Substitutions in a minibinder against an SRPBCC domain-containing protein

The starting design is a 64-residue minibinder that lays two helices and their adjoining loops against a largely nonpolar surface of its target, an SRPBCC domain-containing protein. Every structure and effect described here comes from a computed prediction of the interface, with nothing measured.

Target sequence: MAKEVASEIDIEASAESVWQELINFSAYPSWNPFVKSIEGTPGKGNKLSILVCPPNNKGMRFKPVVREYEENRKLAWLGHVLFPGIFDGAHSFELVPLSENKTRFVQRETFSGVLLPMFWSKLSTDTHQGFVQMNQALKSRCESK

Starting binder sequence: MREFMREAGRRLYRHMRAKGYLKPGLDIEKVLADLARQLVNYLNLPISPEEAKEIFLEVFEELA

Computed backbone of the complex, before any changes:
Amino acid sequence: MAKEVASEIDIEASAESVWQELINFSAYPSWNPFVKSIEGTPGKGNKLSILVCPPNNKGMRFKPVVREYEENRKLAWLGHVLFPGIFDGAHSFELVPLSENKTRFVQRETFSGVLLPMFWSKLSTDTHQGFVQMNQALKSRCESK
Amino acid sequence: MREFMREAGRRLYRHMRAKGYLKPGLDIEKVLADLARQLVNYLNLPISPEEAKEIFLEVFEELA
């Protein structure tokens, strides 16, 4: 059974401005407390290399495949730990324009796999905390420009 | 934590066997070491990656 962790934050910036920060992967290590790095080119079917570190954790490197890429709106990828069906994650960044200079950033992960039920409580808590920290850091970065 | 990790190992074994992932030539110790490291580090589990790997290996030997 799949389970979802979701978060959102409103950013006082245009969707285009927020998007430019989201796809500027080379800068992630300087500002992002949760997604420490992303390497690769965004585009449907491309493989990325992503280092994800929940708060107070050592983290893990994923090599997911981009499933959706829509400029100024959505980037989504699908990855798995080891083999498919063990621990799978579908992650997305989505922008919803609220006004010319206000954008809602929505971050989601849908988890699945045979090990998920055993680790769900901690996984969901740690992931949500990571989302909240990233969301605030992105907001601060966009609004300071 | 040991019995919890043993149950995780059993679920892992059954899944990998059912999907045909347990093929001759698979370096099972390396595979389990990689998984154990990722689970322990990502979830900050109160167990070392090496101990988690050994638990998975024990379970795999028992169920093989």

The binder's first helix gathers Phe4, Glu7, Ala8 and Arg11 around target Met118. Further along, binder Leu12, His15, Met16 and Tyr21 meet the target loop running from Phe83 to Ile86. The second helix sets Leu39 and Leu43 against target Phe119, while its Tyr42 reaches a neighbouring patch around target Pro54 and Met60. Each mutant is made from, and compared with, the best design so far, which we call the reference.

Changing phenylalanine 4 to glutamate and leucine 39 to asparagine gives a much poorer predicted binder. Phe4 lies against target Met118 and Phe119, whereas glutamate only grazes Met118. Asn39 likewise trades leucine's contacts with target Phe87 and Phe119 for a faint touch on Phe87 and Leu115. Both substitutions put polar groups against a greasy surface, which probably explains the loss, though their shares cannot be separated.

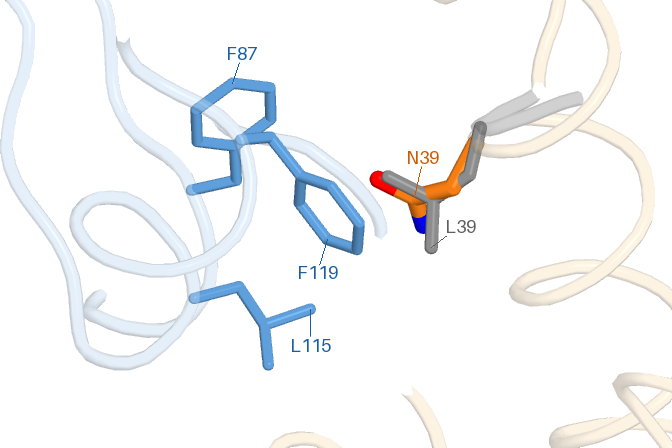
Binder leucine 39 to asparagine, with the old side chain in gray, the new one in orange, and target Phe87, Leu115 and Phe119 in blue. Only one of the repeated predictions is pictured each time, with dashes for its possible hydrogen bonds; only those that persist from model to model count as bonds in the text.

For leucine 43 to phenylalanine, the predicted effect is positive. Leucine contacts target Phe119 and Leu123 and makes a backbone hydrogen bond to Lys122. The ring rests against all of these, without that bond, and also reaches target Phe87, suggesting that it fills this partly aromatic site more fully. Elsewhere, binder Arg11 gains a hydrogen bond to the backbone of target Val114, while binder Tyr42 loses target Val52 and Phe62. This mutant becomes the reference.

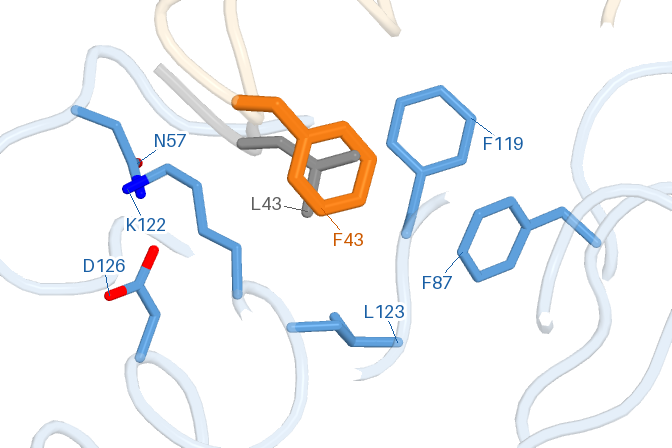
Binder leucine 43 to phenylalanine, among target Phe87, Phe119, Lys122 and Leu123.

Asparagine 44 to glycine has an essentially neutral predicted effect. This loop residue only brushes target Asn56 and Asn57, and glycine still brushes Asn57, so there seems little to lose by removing the side chain. The reference keeps Asn44.

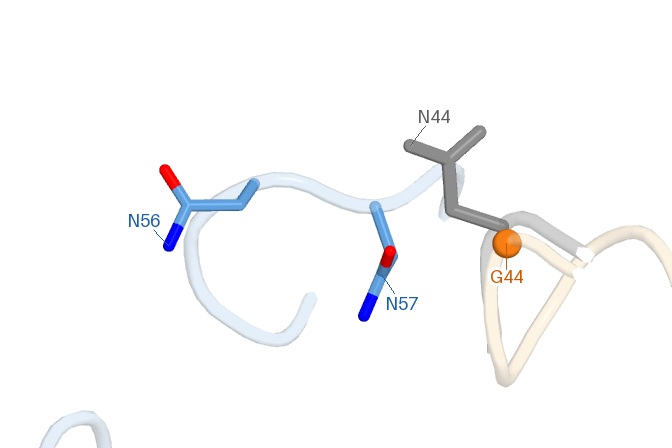
Binder asparagine 44 to glycine, near target Asn56 and Asn57.

With asparagine 41 to glycine and phenylalanine 43 to tyrosine, the predicted effect is strongly negative. Gly41 preserves the main-chain hydrogen bond with target Lys58 but has no side chain to lay against it. Tyr43 keeps target Phe87, Phe119 and Leu123 and loses Lys122. Glycine may loosen the helix, and the hydroxyl may sit badly among nonpolar neighbours.

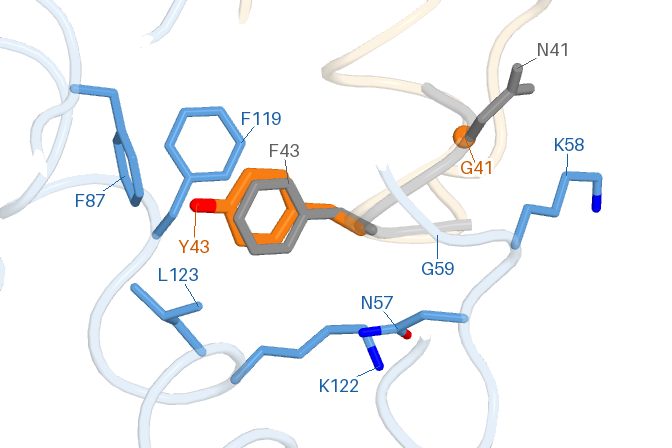
Binder asparagine 41 to glycine and phenylalanine 43 to tyrosine, with target Lys58, Phe87, Phe119 and Lys122.

Histidine 15 to leucine, glutamine 38 to aspartate and asparagine 44 to glycine together make a better predicted binder. Leu15 gives up histidine's hydrogen bond to the backbone of target Pro84, but adds Ile86 to its contacts with Gly85 and Val114. Asp38 stays against target Met60, Gly44 remains peripheral, and binder Tyr42 recovers target Val52. A better nonpolar fit at position 15 is plausible, although its contribution is not isolated. All three substitutions enter the reference.

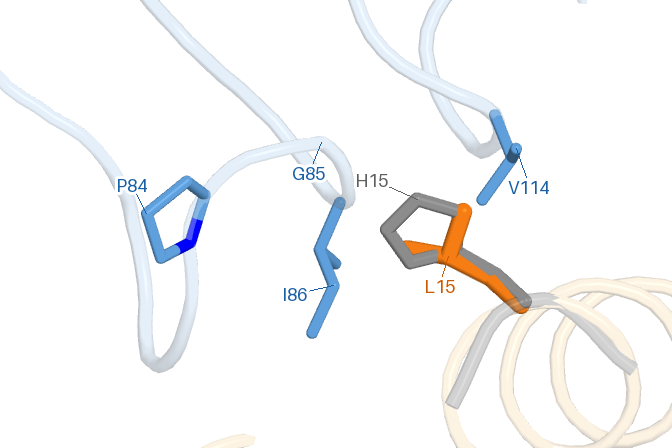
Binder histidine 15 to leucine, beside target Pro84, Gly85, Ile86 and Val114.

The mutant with alanine 8 to methionine and lysine 23 to proline is a poorer predicted binder. Met8 extends beyond target Met118 to Leu115 and Phe119, while binder Leu39 loses Phe119, so the longer side chain may be crowding a neighbour. Position 23 has no lasting target contact in either form, but proline could alter its loop.

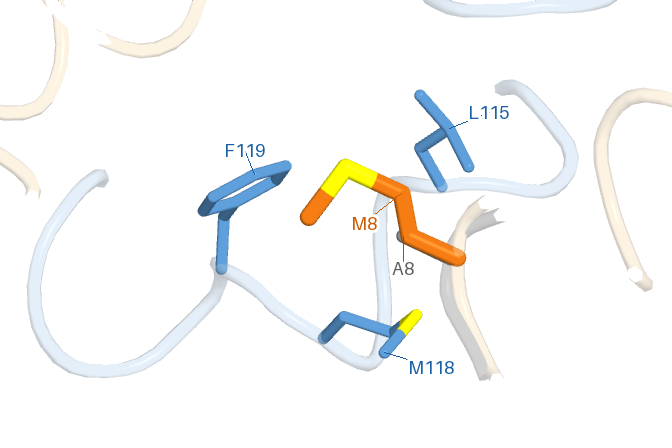
Binder alanine 8 to methionine, with target Leu115, Met118 and Phe119.

On its own, leucine 12 to glutamine has a negative predicted effect. Leucine sits against target Ile86, whereas glutamine only skims Leu82, Ile86 and Leu115. The likely cost is an amide partly shielded from water among side chains that cannot hydrogen bond with it.

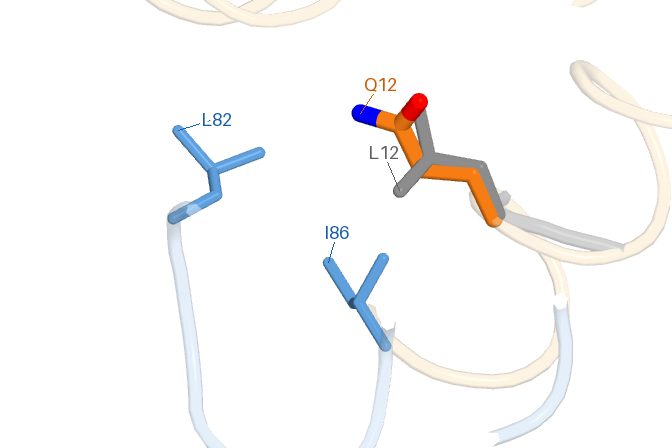
Binder leucine 12 to glutamine, near target Leu82 and Ile86.

Combining tyrosine 21 to leucine, leucine 26 to glutamate and phenylalanine 43 to tryptophan yields a far poorer predicted binder. Leu21 still meets target Phe83 but cannot make tyrosine's hydrogen bond to the Pro84 backbone, and Glu26 loses leucine's light touch on the same phenylalanine. Trp43 has the same target partners as Phe43. A weaker hold on the target loop could be responsible, as could the bulk of the indole.

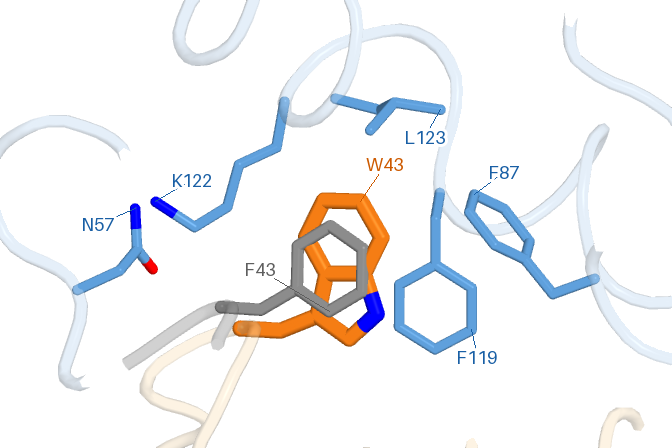
Binder phenylalanine 43 to tryptophan, among target Phe87, Phe119, Lys122 and Leu123.

For leucine 12 to phenylalanine, aspartate 38 to proline and leucine 45 to tyrosine, the predicted effect is strongly negative. Phe12 adds target Leu82, Tyr45 adds target Lys122, and Pro38 retains target Met60. However, binder Leu15 loses target Gly85, Arg11 no longer rests against target Val114, and Tyr21 loses its hydrogen bond. The ring at position 12 may wedge the surfaces apart, and proline may strain the second helix.

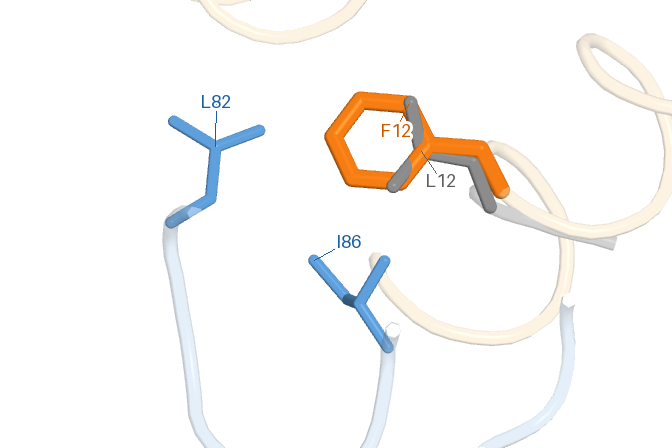
Binder leucine 12 to phenylalanine, beside target Leu82 and Ile86.

Arginine 11 to methionine, tyrosine 21 to phenylalanine and leucine 39 to alanine produce a much poorer predicted binder. Met11 stays against target Val114 and Met118, and Phe21 against target Phe83, but the hydrogen bonds to the target backbone at Val114 and Pro84 disappear. Ala39 falls short of target Phe119. Each substitution removes an interaction, so any of them could contribute.

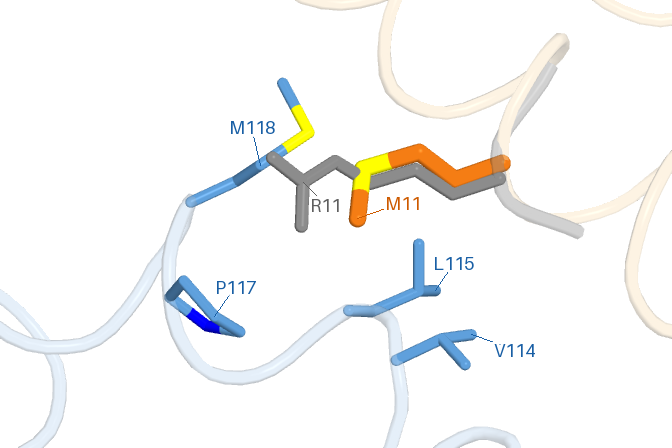
Binder arginine 11 to methionine, with target Val114, Leu115, Pro117 and Met118.

The predicted effect of leucine 26 to phenylalanine with leucine 35 to methionine is negative. Phe26 makes firmer contact with target Phe83, and Met35 spreads from target Leu82 onto Val81 and Ile86. These added contacts do not explain the result.

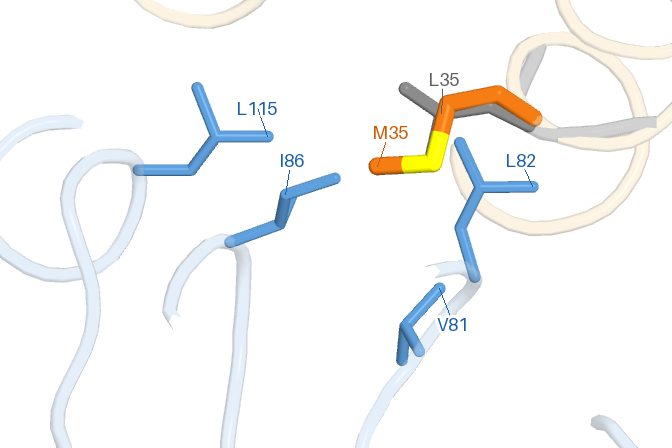
Binder leucine 35 to methionine, near target Val81, Leu82, Ile86 and Leu115.

Changing leucine 12 to alanine and valine 31 to alanine gives a better predicted binder. Both positions loosen their own contacts, with target Ile86 and Leu82 respectively, but other binder residues gain: Arg11 reaches target Leu115, Met16 target Leu82, and Leu39 target Phe87. The smaller side chains may let the helices settle more snugly, without the polar group that glutamine brings to position 12. The two alanines pass into the reference as a pair, neither having been tested alone.

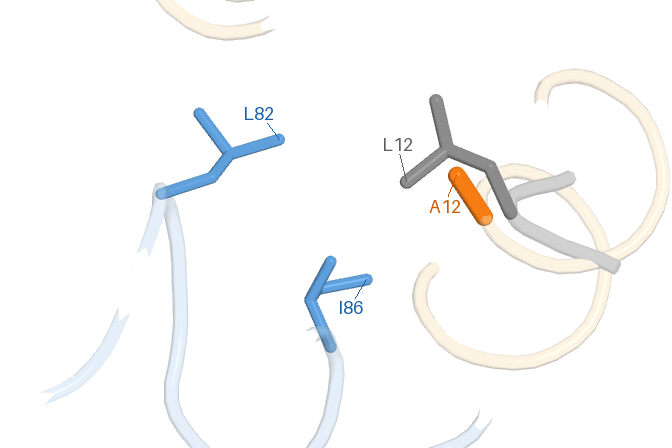
Binder leucine 12 to alanine, with target Leu82 and Ile86.

With phenylalanine 4 to asparagine, methionine 16 to alanine and tyrosine 42 to glycine, the predicted effect is negative. Tyr42 covers target Val52, Pro54, Gly59 and Met60 and makes a backbone hydrogen bond to Asn57, whereas glycine leaves only glancing contacts. Asn4 loses target Phe119 and most of its hold on Met118, and Ala16 loses target Leu82. Less buried nonpolar surface is a reasonable explanation for the combined result.

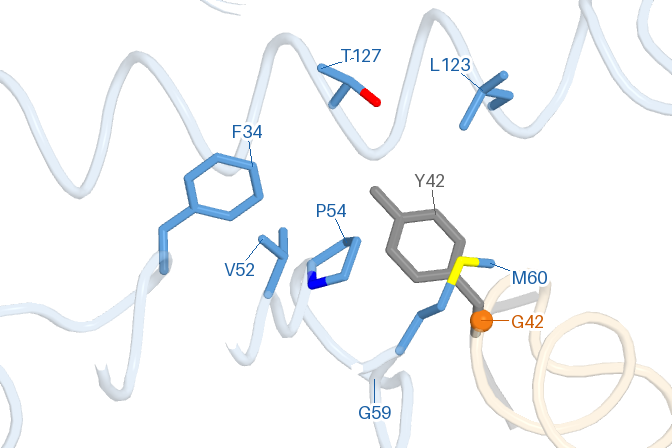
Binder tyrosine 42 to glycine, beside target Val52, Pro54, Gly59 and Met60.

Phenylalanine 43 to tyrosine, now by itself, makes a poorer predicted binder. The ring again keeps target Phe87, Phe119 and Leu123 while losing Lys122, and binder Leu39 loses Phe87. Since the only chemical difference is a hydroxyl, the site appears to accommodate that group poorly, whether because of its polarity or its size.

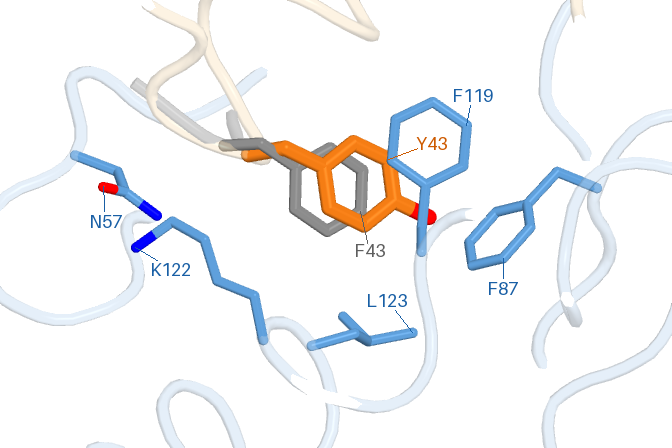
Binder phenylalanine 43 to tyrosine, among target Phe87, Phe119, Lys122 and Leu123.

Together, phenylalanine 4 to tryptophan, aspartate 38 to proline and leucine 45 to methionine have a negative predicted effect. Trp4 and Met45 keep their target partners, and Pro38 adds target Val81 to Met60. Along the second helix, though, Leu35 loses target Leu82, Leu39 loses target Phe87, and Tyr42 loses its bond to target Asn57. That pattern would fit a helix distorted by proline, although proline is not tested alone.

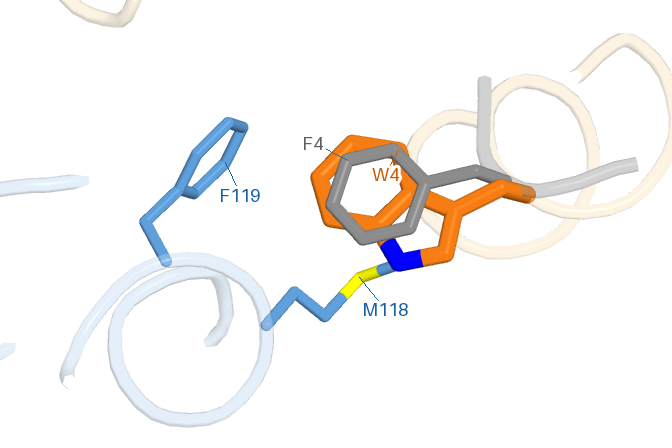
Binder phenylalanine 4 to tryptophan, with target Met118 and Phe119.

Glutamate 7 to arginine leaves predicted binding about the same, and the reference stands. Either side chain lies against target Met118, presumably through its aliphatic portion, so the sign of the charge seems to matter little here.

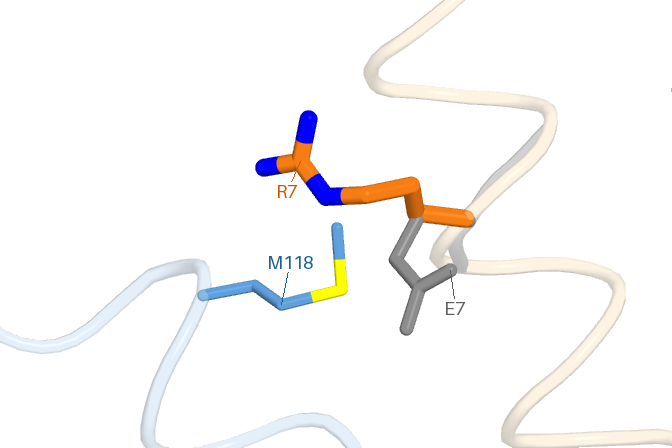
Binder glutamate 7 to arginine, beside target Met118.

The mutant carrying tyrosine 21 to tryptophan, leucine 35 to valine and tyrosine 42 to leucine is a far poorer predicted binder. Trp21 contacts target Phe83 and Pro84 without the hydrogen bond, while Val35 keeps target Leu82 and adds Val81. Leu42 retains target Pro54 and Met60 and gains Phe62, but loses Val52, Gly59 and the bond to Asn57. Binder Gly44 picks up a bond to that asparagine, while Asn41 loses its bond with target Lys58. Nonpolar bulk may be an inadequate stand-in for the tyrosines' shape and bonding.

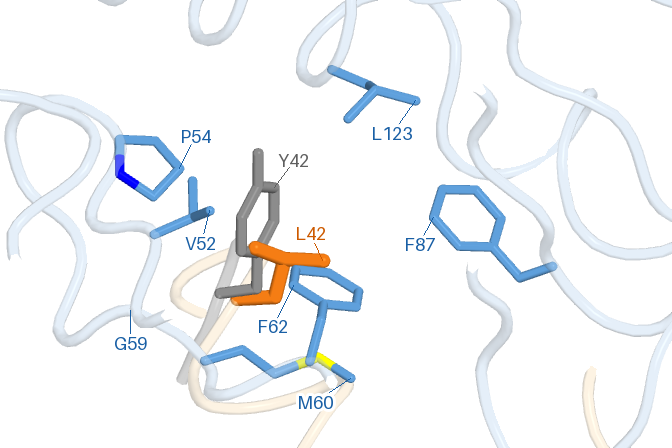
Binder tyrosine 42 to leucine, near target Val52, Pro54, Gly59, Met60 and Phe62.

For leucine 15 to lysine with phenylalanine 43 to tryptophan, the predicted effect is strongly negative. Both positions keep their partners, and binder Leu39 loses target Phe87, so the contacts explain little. Lysine brings a charge near target Ile86 and Val114, and tryptophan may be too large for its site, but either explanation is an inference.

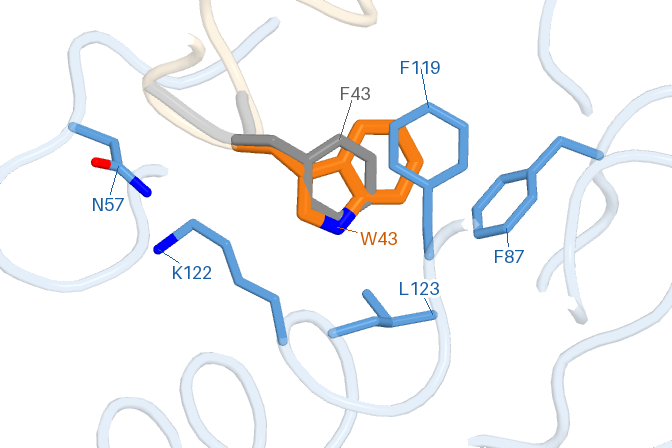
Binder phenylalanine 43 to tryptophan, with target Phe87, Phe119, Lys122 and Leu123.

The best design overall is a far better predicted binder than the start, and its interface is modelled with confidence. It carries leucine 12 to alanine, histidine 15 to leucine, valine 31 to alanine, glutamine 38 to aspartate, leucine 43 to phenylalanine and asparagine 44 to glycine.

Final binder sequence: MREFMREAGRRAYRLMRAKGYLKPGLDIEKALADLARDLVNYFGLPISPEEAKEIFLEVFEELA

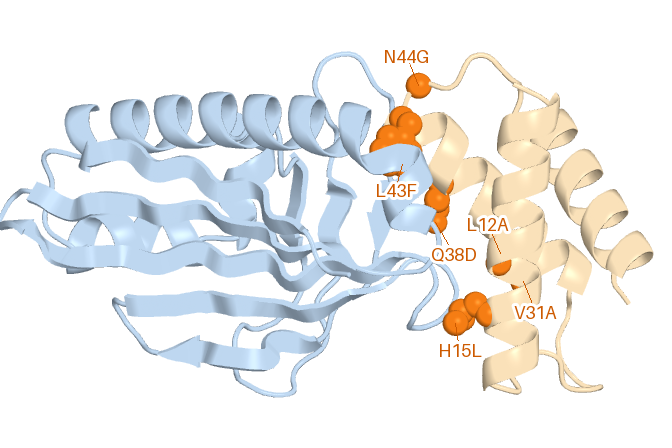
The whole final complex, with the target in pale blue, the binder in pale orange and the side chains that differ from the start as orange spheres.

Against this target, the predictions favor a close nonpolar fit supported by hydrogen bonds to the target backbone. The clearest preference is at binder position 43, where phenylalanine does better than leucine or tyrosine among target Phe87, Phe119, Lys122 and Leu123. Evidence from combined substitutions also favors keeping binder Phe4 and Leu39 on the surface around target Met118 and Phe119, Leu15 against target Ile86 and Val114, and Tyr42 across target Pro54 and Met60. Binder Arg11 and Tyr21 supply the side-chain donors for the target backbone at Val114 and Pro84. Small residues are favored jointly at binder positions 12 and 31, while positions 7 and 44 tolerate the changes tried.

The predictions argue against polar side chains in the nonpolar sites, most directly at binder position 12. Tryptophan at 43 and proline at 38 appear only in poorer predicted binders, though always alongside other substitutions. Added bulk deserves caution generally, since several mutants that reach more of the target are predicted to bind it less well.